# Mutational analysis of a nanobody against ribosome-binding factor A

Target, ribosome-binding factor A (Patescibacteria group): MSRMEQVNELLRGELANLISREITLDNGLITIIYVKCSPNLNQATVGISVLPETMSGTALRALRKHSSGFSGILKKKISLKFIPKFRWVVDSQERYAVEIDNAINEINKRDD

Starting nanobody: EVQLVESGGGLVQAGGSLRLSCVASGITISNRQMAWYRQPPGNERDWVATINGRITAYADSVKGRFTVSRDNAKNTLYLQMNSLEPEDTATYYCWDQANRIWGQGTLVTVSS

Predicted complex (target, then binder):
Amino acid sequence: MSRMEQVNELLRGELANLISREITLDNGLITIIYVKCSPNLNQATVGISVLPETMSGTALRALRKHSSGFSGILKKKISLKFIPKFRWVVDSQERYAVEIDNAINEINKRDD
Amino acid sequence: EVQLVESGGGLVQAGGSLRLSCVASGITISNRQMAWYRQPPGNERDWVATINGRITAYADSVKGRFTVSRDNAKNTLYLQMNSLEPEDTATYYCWDQANRIWGQGTLVTVSS
Repeated sequence: MSRMEQVNELLRGELANLISREITLDNGLITIIYVKCSPNLNQATVGISVLPETMSGTALRALRKHSSGFSGILKKKISLKFIPKFRWVVDSQERYAVEIDNAINEINKRDD
Repeated sequence: EVQLVESGGGLVQAGGSLRLSCVASGITISNRQMAWYRQPPGNERDWVATINGRITAYADSVKGRFTVSRDNAKNTLYLQMNSLEPEDTATYYCWDQANRIWGQGTLVTVSS
């Protein structure tokens, strides 16, 4: 696993911990799909899935509101020299497990 | 007084199953965001699963093996753990997001 992949996985786990602890949606949930840091570690794109998808706008607002707080917590918790700025995006590319003809769970459907 | 009490932990061989319970008092858990975390020996707490209403989400490491559910009549949150691996060894905690309360934890040890 490359150094960048190790950083991406570290941040994915830590953000999952923070989102689960700090954010509540009314009848909704946020799941992290991926983290991709820029090569210079100044920015990280965080792809999320929101269930139900109609809560996507609300989820993004909540994540953006909490971003600086998350960064503050992570600065104290993990050994990275700098915590990247988080850019939150809804990941519409979570594909159906497309070779399965009939097994689409209602919670796996995604829109932009 | 709001209190969460976990139970159901114990020693189990790899491949086995356990069901953890988290009994709540002082609050009603129906339709609340509740979560399970685990703390492996010598490590920090990591998110395992969340339930909010009928919607559930799981950490990648447990997806397909663990199921979170609740029984509103018993005011109890459950974690059904199947196909247990030694890496699942941890103290498991339930978390109530609204009151920001942890339970005392229940120890699960998975032997190889």

The site comprised a target helix bearing Asn17, Ser20, Arg21 and Glu22, the following loop, and strand residues Leu29 and Leu51. Both chains are numbered sequentially, without an antibody scheme. All structures and effects reported here are computed predictions, plausible but experimentally unverified. Each step mutated the incumbent, the best design so far.

## Step 1: T50R and T56V

Introduced together, T50R and T56V lowered predicted affinity. In CDR2, Thr50 had hydrogen-bonded to target Ser20 and packed against target Leu29, which binder Thr56 only grazed. The variant could not be placed reliably. Arginine may have crowded the site, but neither mutation was tested alone.

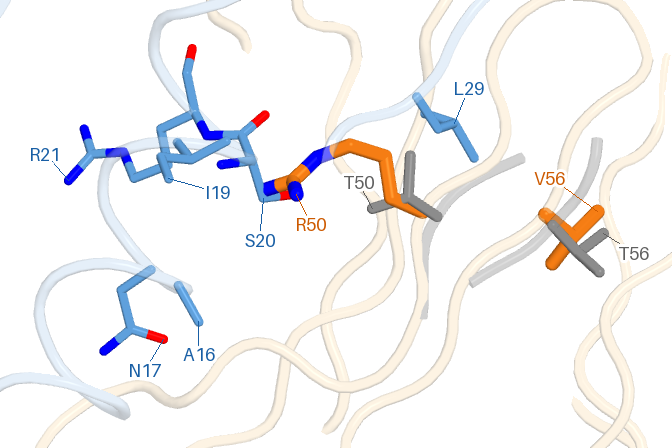
T50R and T56V overlaid on the earlier pose, with old side chains gray, new ones orange and target residues, including Ser20 and Leu29, blue. Dashes in these pictures mark polar contacts in a single prediction; the text follows the consensus of the predictions, so the two can differ.

## Step 2: R54I

R54I was predicted to render the nanobody a weaker binder. Arg54 in CDR2 had no persistent target contact, and the variant's pose was uncertain, so contacts did not explain the loss.

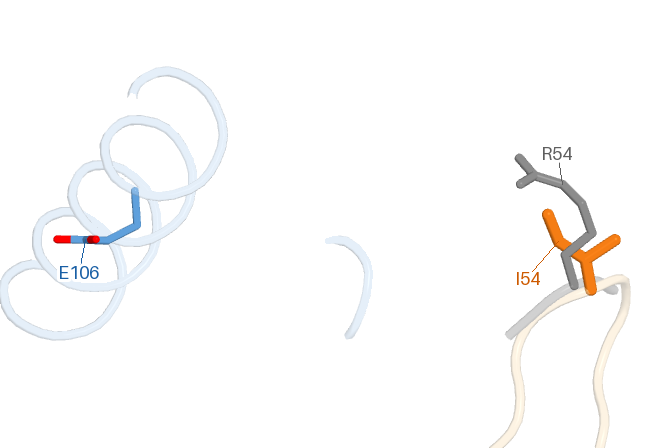
R54I with target Glu106.

## Step 3: Q33T

Q33T was a predicted loss for binding. Gln33 in CDR1 had hydrogen-bonded to the target backbone at Ser20 and Ile23 and rested against target Thr24. No dependable pose emerged, but threonine was probably too short to bridge those backbone groups.

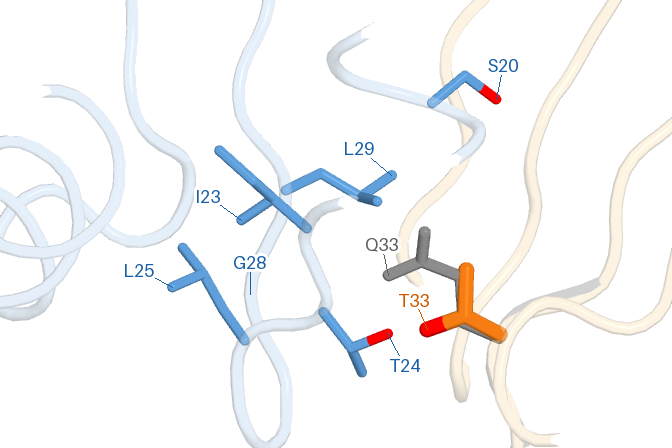
Q33T on the earlier pose, with target Ser20, Ile23 and Thr24.

## Step 4: A57N

The A57N variant was computed to bind less tightly than the incumbent. Ala57 in CDR2 had only brushed target Leu29 and Thr31. A larger, polar residue may have fitted poorly beside the leucine, although its placement was unresolved.

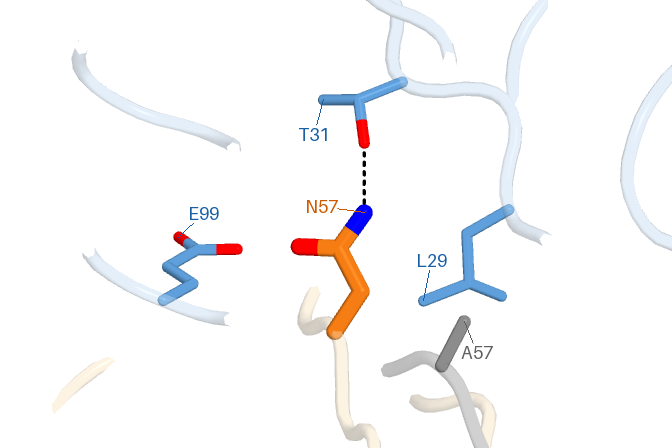
A57N with target Leu29, Thr31 and Glu99.

## Step 5: T50Y

The modelled affinity of the T50Y variant was lower than the incumbent's. Like arginine, tyrosine yielded no trustworthy pose, suggesting that the space against target Ser20 and Leu29 suited the compact hydroxyl and methyl groups of binder Thr50.

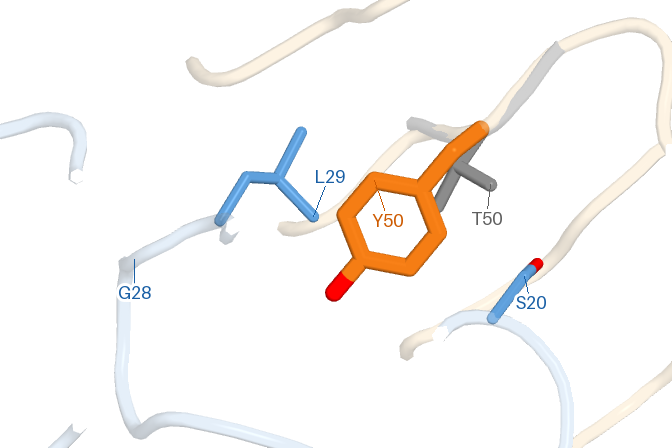
T50Y on the earlier pose, with target Ser20, Gly28 and Leu29.

## Step 6: R100M

Introduced into the binder, R100M compromised predicted affinity. Arg100 in CDR3 had formed a salt bridge with target Glu22. The new pose was uncertain, but methionine offered neither charge nor strong hydrogen bonding, a probable handicap on this polar surface.

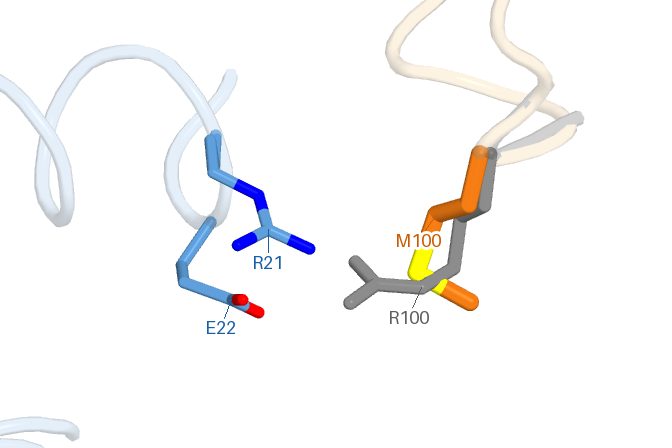
R100M on the earlier pose, with target Arg21 and Glu22.

## Step 7: A35R and I55V

A35R with I55V was expected to make binding weaker, and the starting design remained the incumbent. Ala35 in CDR1 had lightly touched target Ser20, while Ile55 in CDR2 had packed against target Leu29 and Leu51. Without a reliable pose, crowding by arginine and reduced hydrophobic coverage by valine were both possible causes.

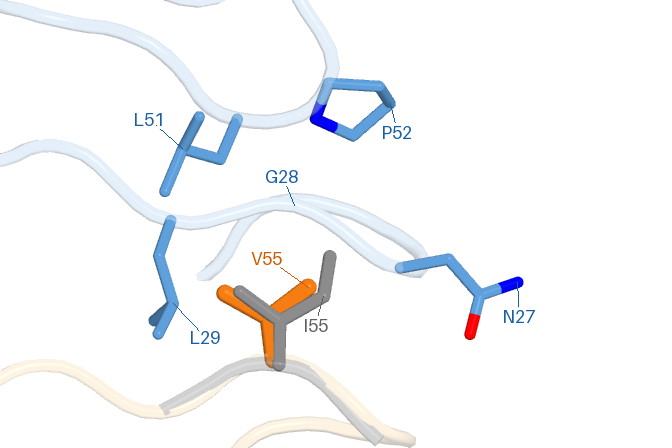
I55V on the earlier pose, with target Leu29 and Leu51.

## Step 8: Q97T

Q97T was a large predicted gain for binding and was carried forward. Gln97 in CDR3 had packed against target Arg21 and Glu22 and hydrogen-bonded to their backbone. Thr97 instead bonded to the backbone of target Ser20 and lay against target Glu22 and Thr24.

Binder Trp95 gained a hydrogen bond to the backbone of target Arg21, while binder Tyr37 and Arg45 lost theirs to target Ser20 and Asn17, respectively. The shorter side chain may have let CDR3 settle better against the end of the helix.

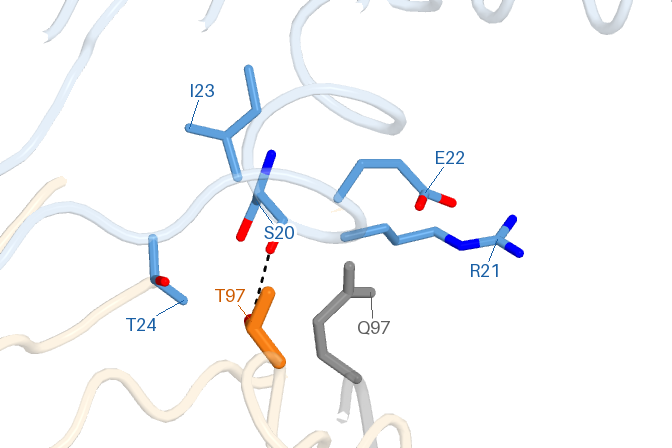
Q97T with target Ser20 through Thr24.

## Step 9: I55P and T97H

The I55P/T97H variant was predicted to bind far less tightly than the new incumbent. Its pose was unresolved. Proline may have distorted CDR2 beside target Leu29 and Leu51, or histidine may have disrupted the backbone bond to target Ser20.

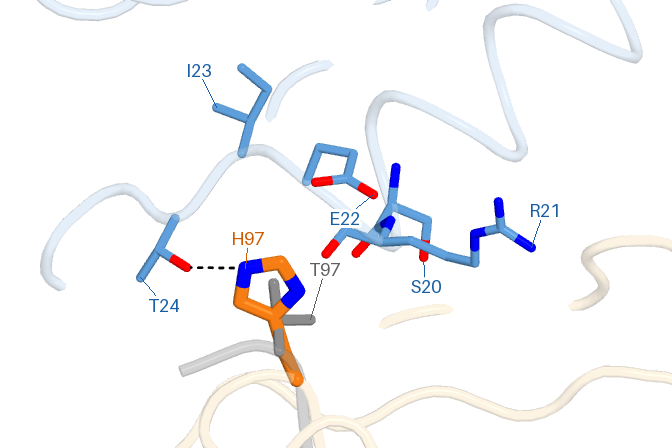
T97H with target Ser20 through Thr24.

## Step 10: N52H and T97V

With N52H and T97V, computed affinity was much lower. Asn52 in CDR2 had hydrogen-bonded to the target backbone at Leu25 and Gly28. Histidine changed the side chain's shape, while valine lacked the hydroxyl of binder Thr97. Either could have cost backbone bonds, but no dependable pose was obtained.

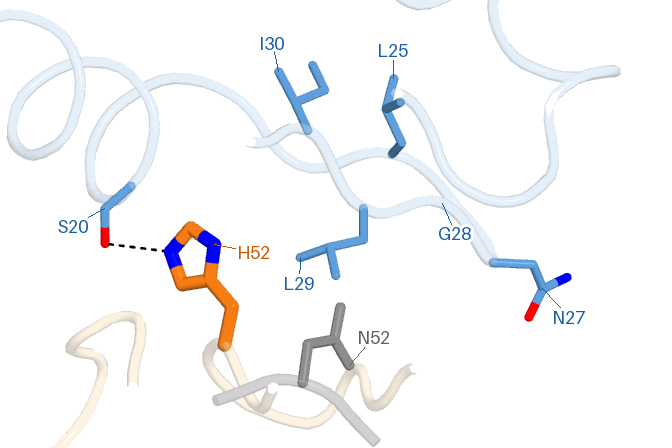
N52H with target Leu25, Gly28 and Leu29.

## Step 11: I55L

Introduced into the incumbent, I55L greatly improved predicted affinity and was retained alongside Q97T. Leucine preserved isoleucine's packing against target Leu29 and Leu51 and extended it to Gly28. Binder Tyr37 and Asn52 also picked up packing against target Asn17 and Leu29, respectively. Branching farther from the backbone apparently suited this hydrophobic patch.

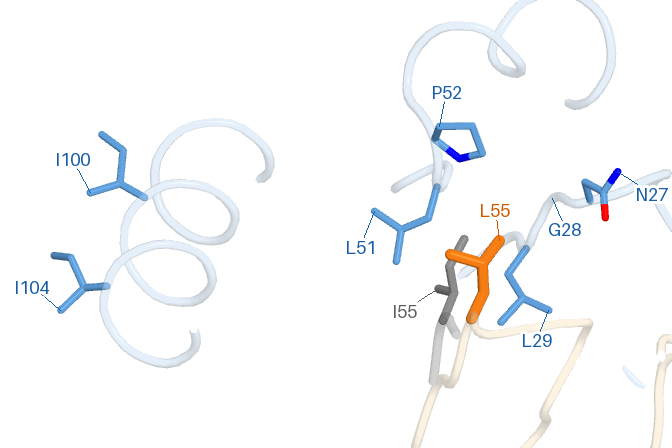
I55L with target Gly28, Leu29 and Leu51.

## Step 12: A35W and T97Y

A35W with T97Y was predicted to render binding far weaker. Binder Ala35 had made no lasting contact in the incumbent, whereas binder Thr97 had sat against target Glu22 and Thr24. The variant could not be positioned with confidence, and either aromatic residue may have been too bulky.

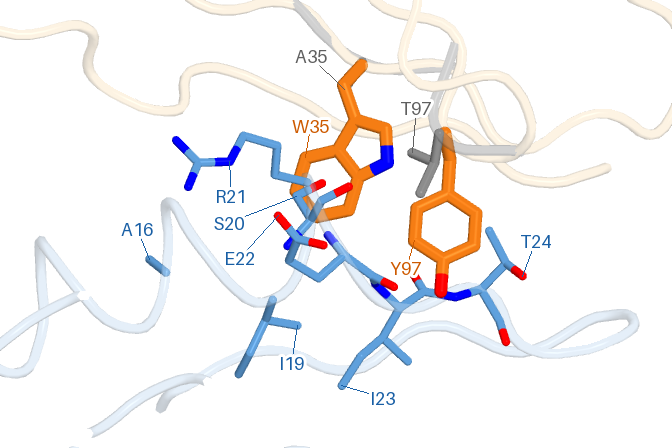
A35W and T97Y on the earlier pose, with target Ser20, Glu22 and Thr24.

## Step 13: N52Y

N52Y was a large loss for modelled binding. Tyrosine hydrogen-bonded to target Asp26 and the backbone of target Asn27, and packed against both and Leu29. However, the bonds to the target backbone at Leu25 and Gly28 disappeared, as did packing of binder Tyr37 and Thr50 against target Asn17 and Leu29, respectively. The new contacts seemingly could not compensate for those displaced.

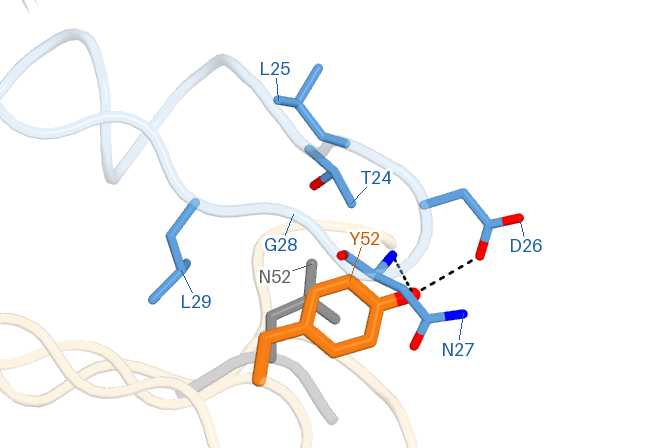
N52Y with target Thr24 through Leu29.

## Step 14: Q33L and T97I

The Q33L/T97I variant was computed to bind much less tightly than the incumbent. Both original residues had hydrogen-bonded to the backbone of target Ser20, which aliphatic side chains cannot do. This plausibly explained the loss, although the pose was uncertain and the two effects were inseparable.

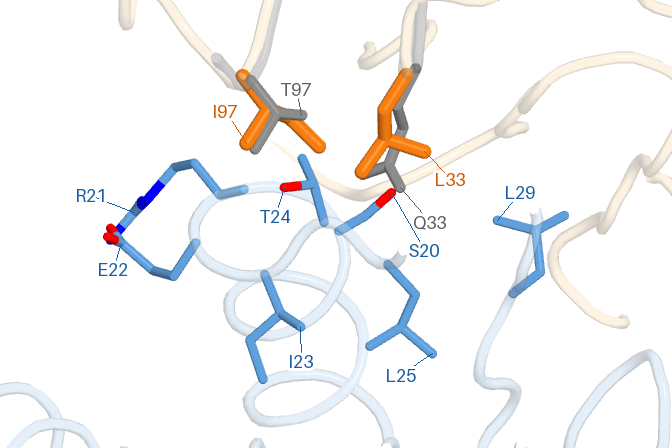
Q33L and T97I on the earlier pose, with target Ser20 through Thr24.

## Step 15: M34I and T56V

With M34I and T56V, predicted affinity was higher, and both were kept. Neither methionine nor isoleucine at CDR1 position 34 contacted the target consistently. Binder Val56 grazed target Leu29, as threonine had, and also target Val98. The pose shifted: binder Thr97 gained packing against target Ile23, and binder Trp47 lost packing against target Ser20. These changes did not clearly explain the gain or single out either mutation.

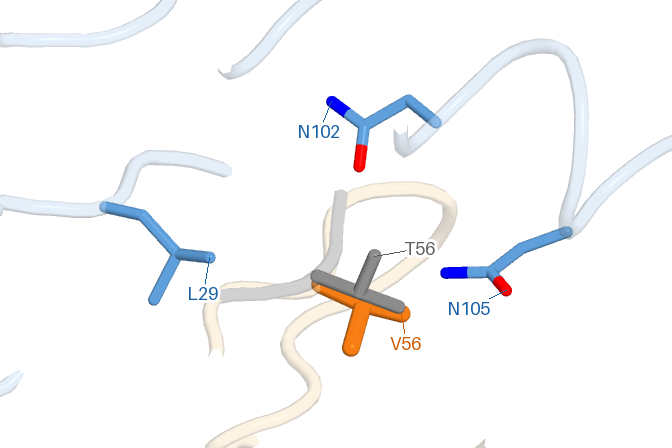
T56V with the previous binder overlaid on the new pose, showing target Leu29, Asn102 and Asn105.

## Step 16: N31H and R100Q

Introduced together, N31H and R100Q left predicted affinity about unchanged and were not adopted. Asn31 in CDR1 had lacked stable contacts, and histidine only skimmed target Asp111 and Asp112. Binder Gln100 exchanged the salt bridge to target Glu22 for a hydrogen bond to the backbone of target Arg21. A backbone-to-backbone bond also formed between binder Val56 and target Glu99. These bonds may have offset the lost charge pair.

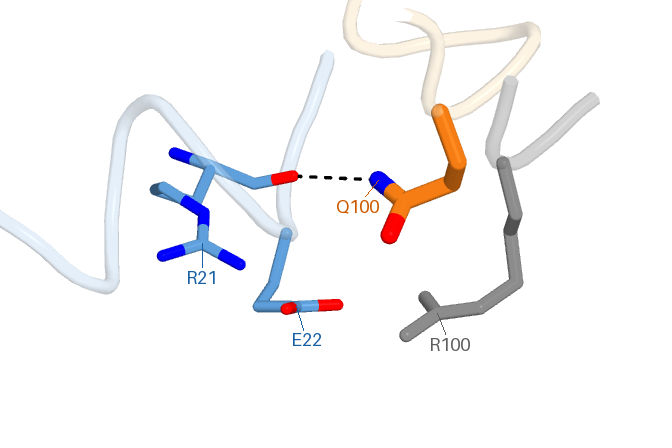
R100Q with target Arg21 and Glu22.

## Combined design: M34I, I55L, T56V and Q97T

The best design, from step 15, was predicted to bind far better than the starting nanobody, with a confidently modelled interface.

Final sequence: EVQLVESGGGLVQAGGSLRLSCVASGITISNRQIAWYRQPPGNERDWVATINGRLVAYADSVKGRFTVSRDNAKNTLYLQMNSLEPEDTATYYCWDTANRIWGQGTLVTVSS

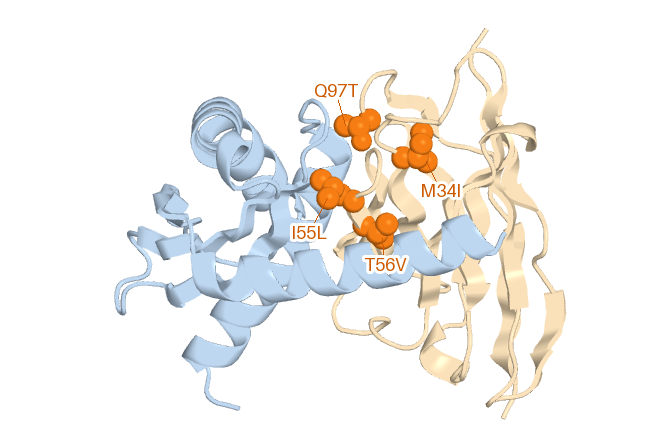
The final complex, with the target pale blue, the binder pale orange and mutated side chains as orange spheres.

## What the predictions favored

The predictions favored polar binder side chains able to reach the target's exposed backbone between Ser20 and Gly28. Binder Gln33, Asn52 and Thr97 filled this role, with compact Thr50 bonding to target Ser20. The hydrophobic patch at target Leu29 and Leu51 was best served by leucine at binder position 55. Binder Ile34 and Val56 were supported only as a pair.

On the binder, aromatic Tyr37, Trp47, Trp95 and Trp102 covered the target helix, while Glu44 and Asp60 formed salt bridges with target Lys77 and Arg12, respectively. None of these was varied. Binder position 100 appeared to need a charged or hydrogen-bonding side chain.

The predictions disfavored bulky residues at binder positions 50 and 52, shortening Gln33, enlarging Ala57, and hydrophobic replacement of Arg54 or Arg100. Large residues at 35, valine or proline at 55, and aromatic or aliphatic residues at 97 also fared poorly, although these were tested only in double mutants.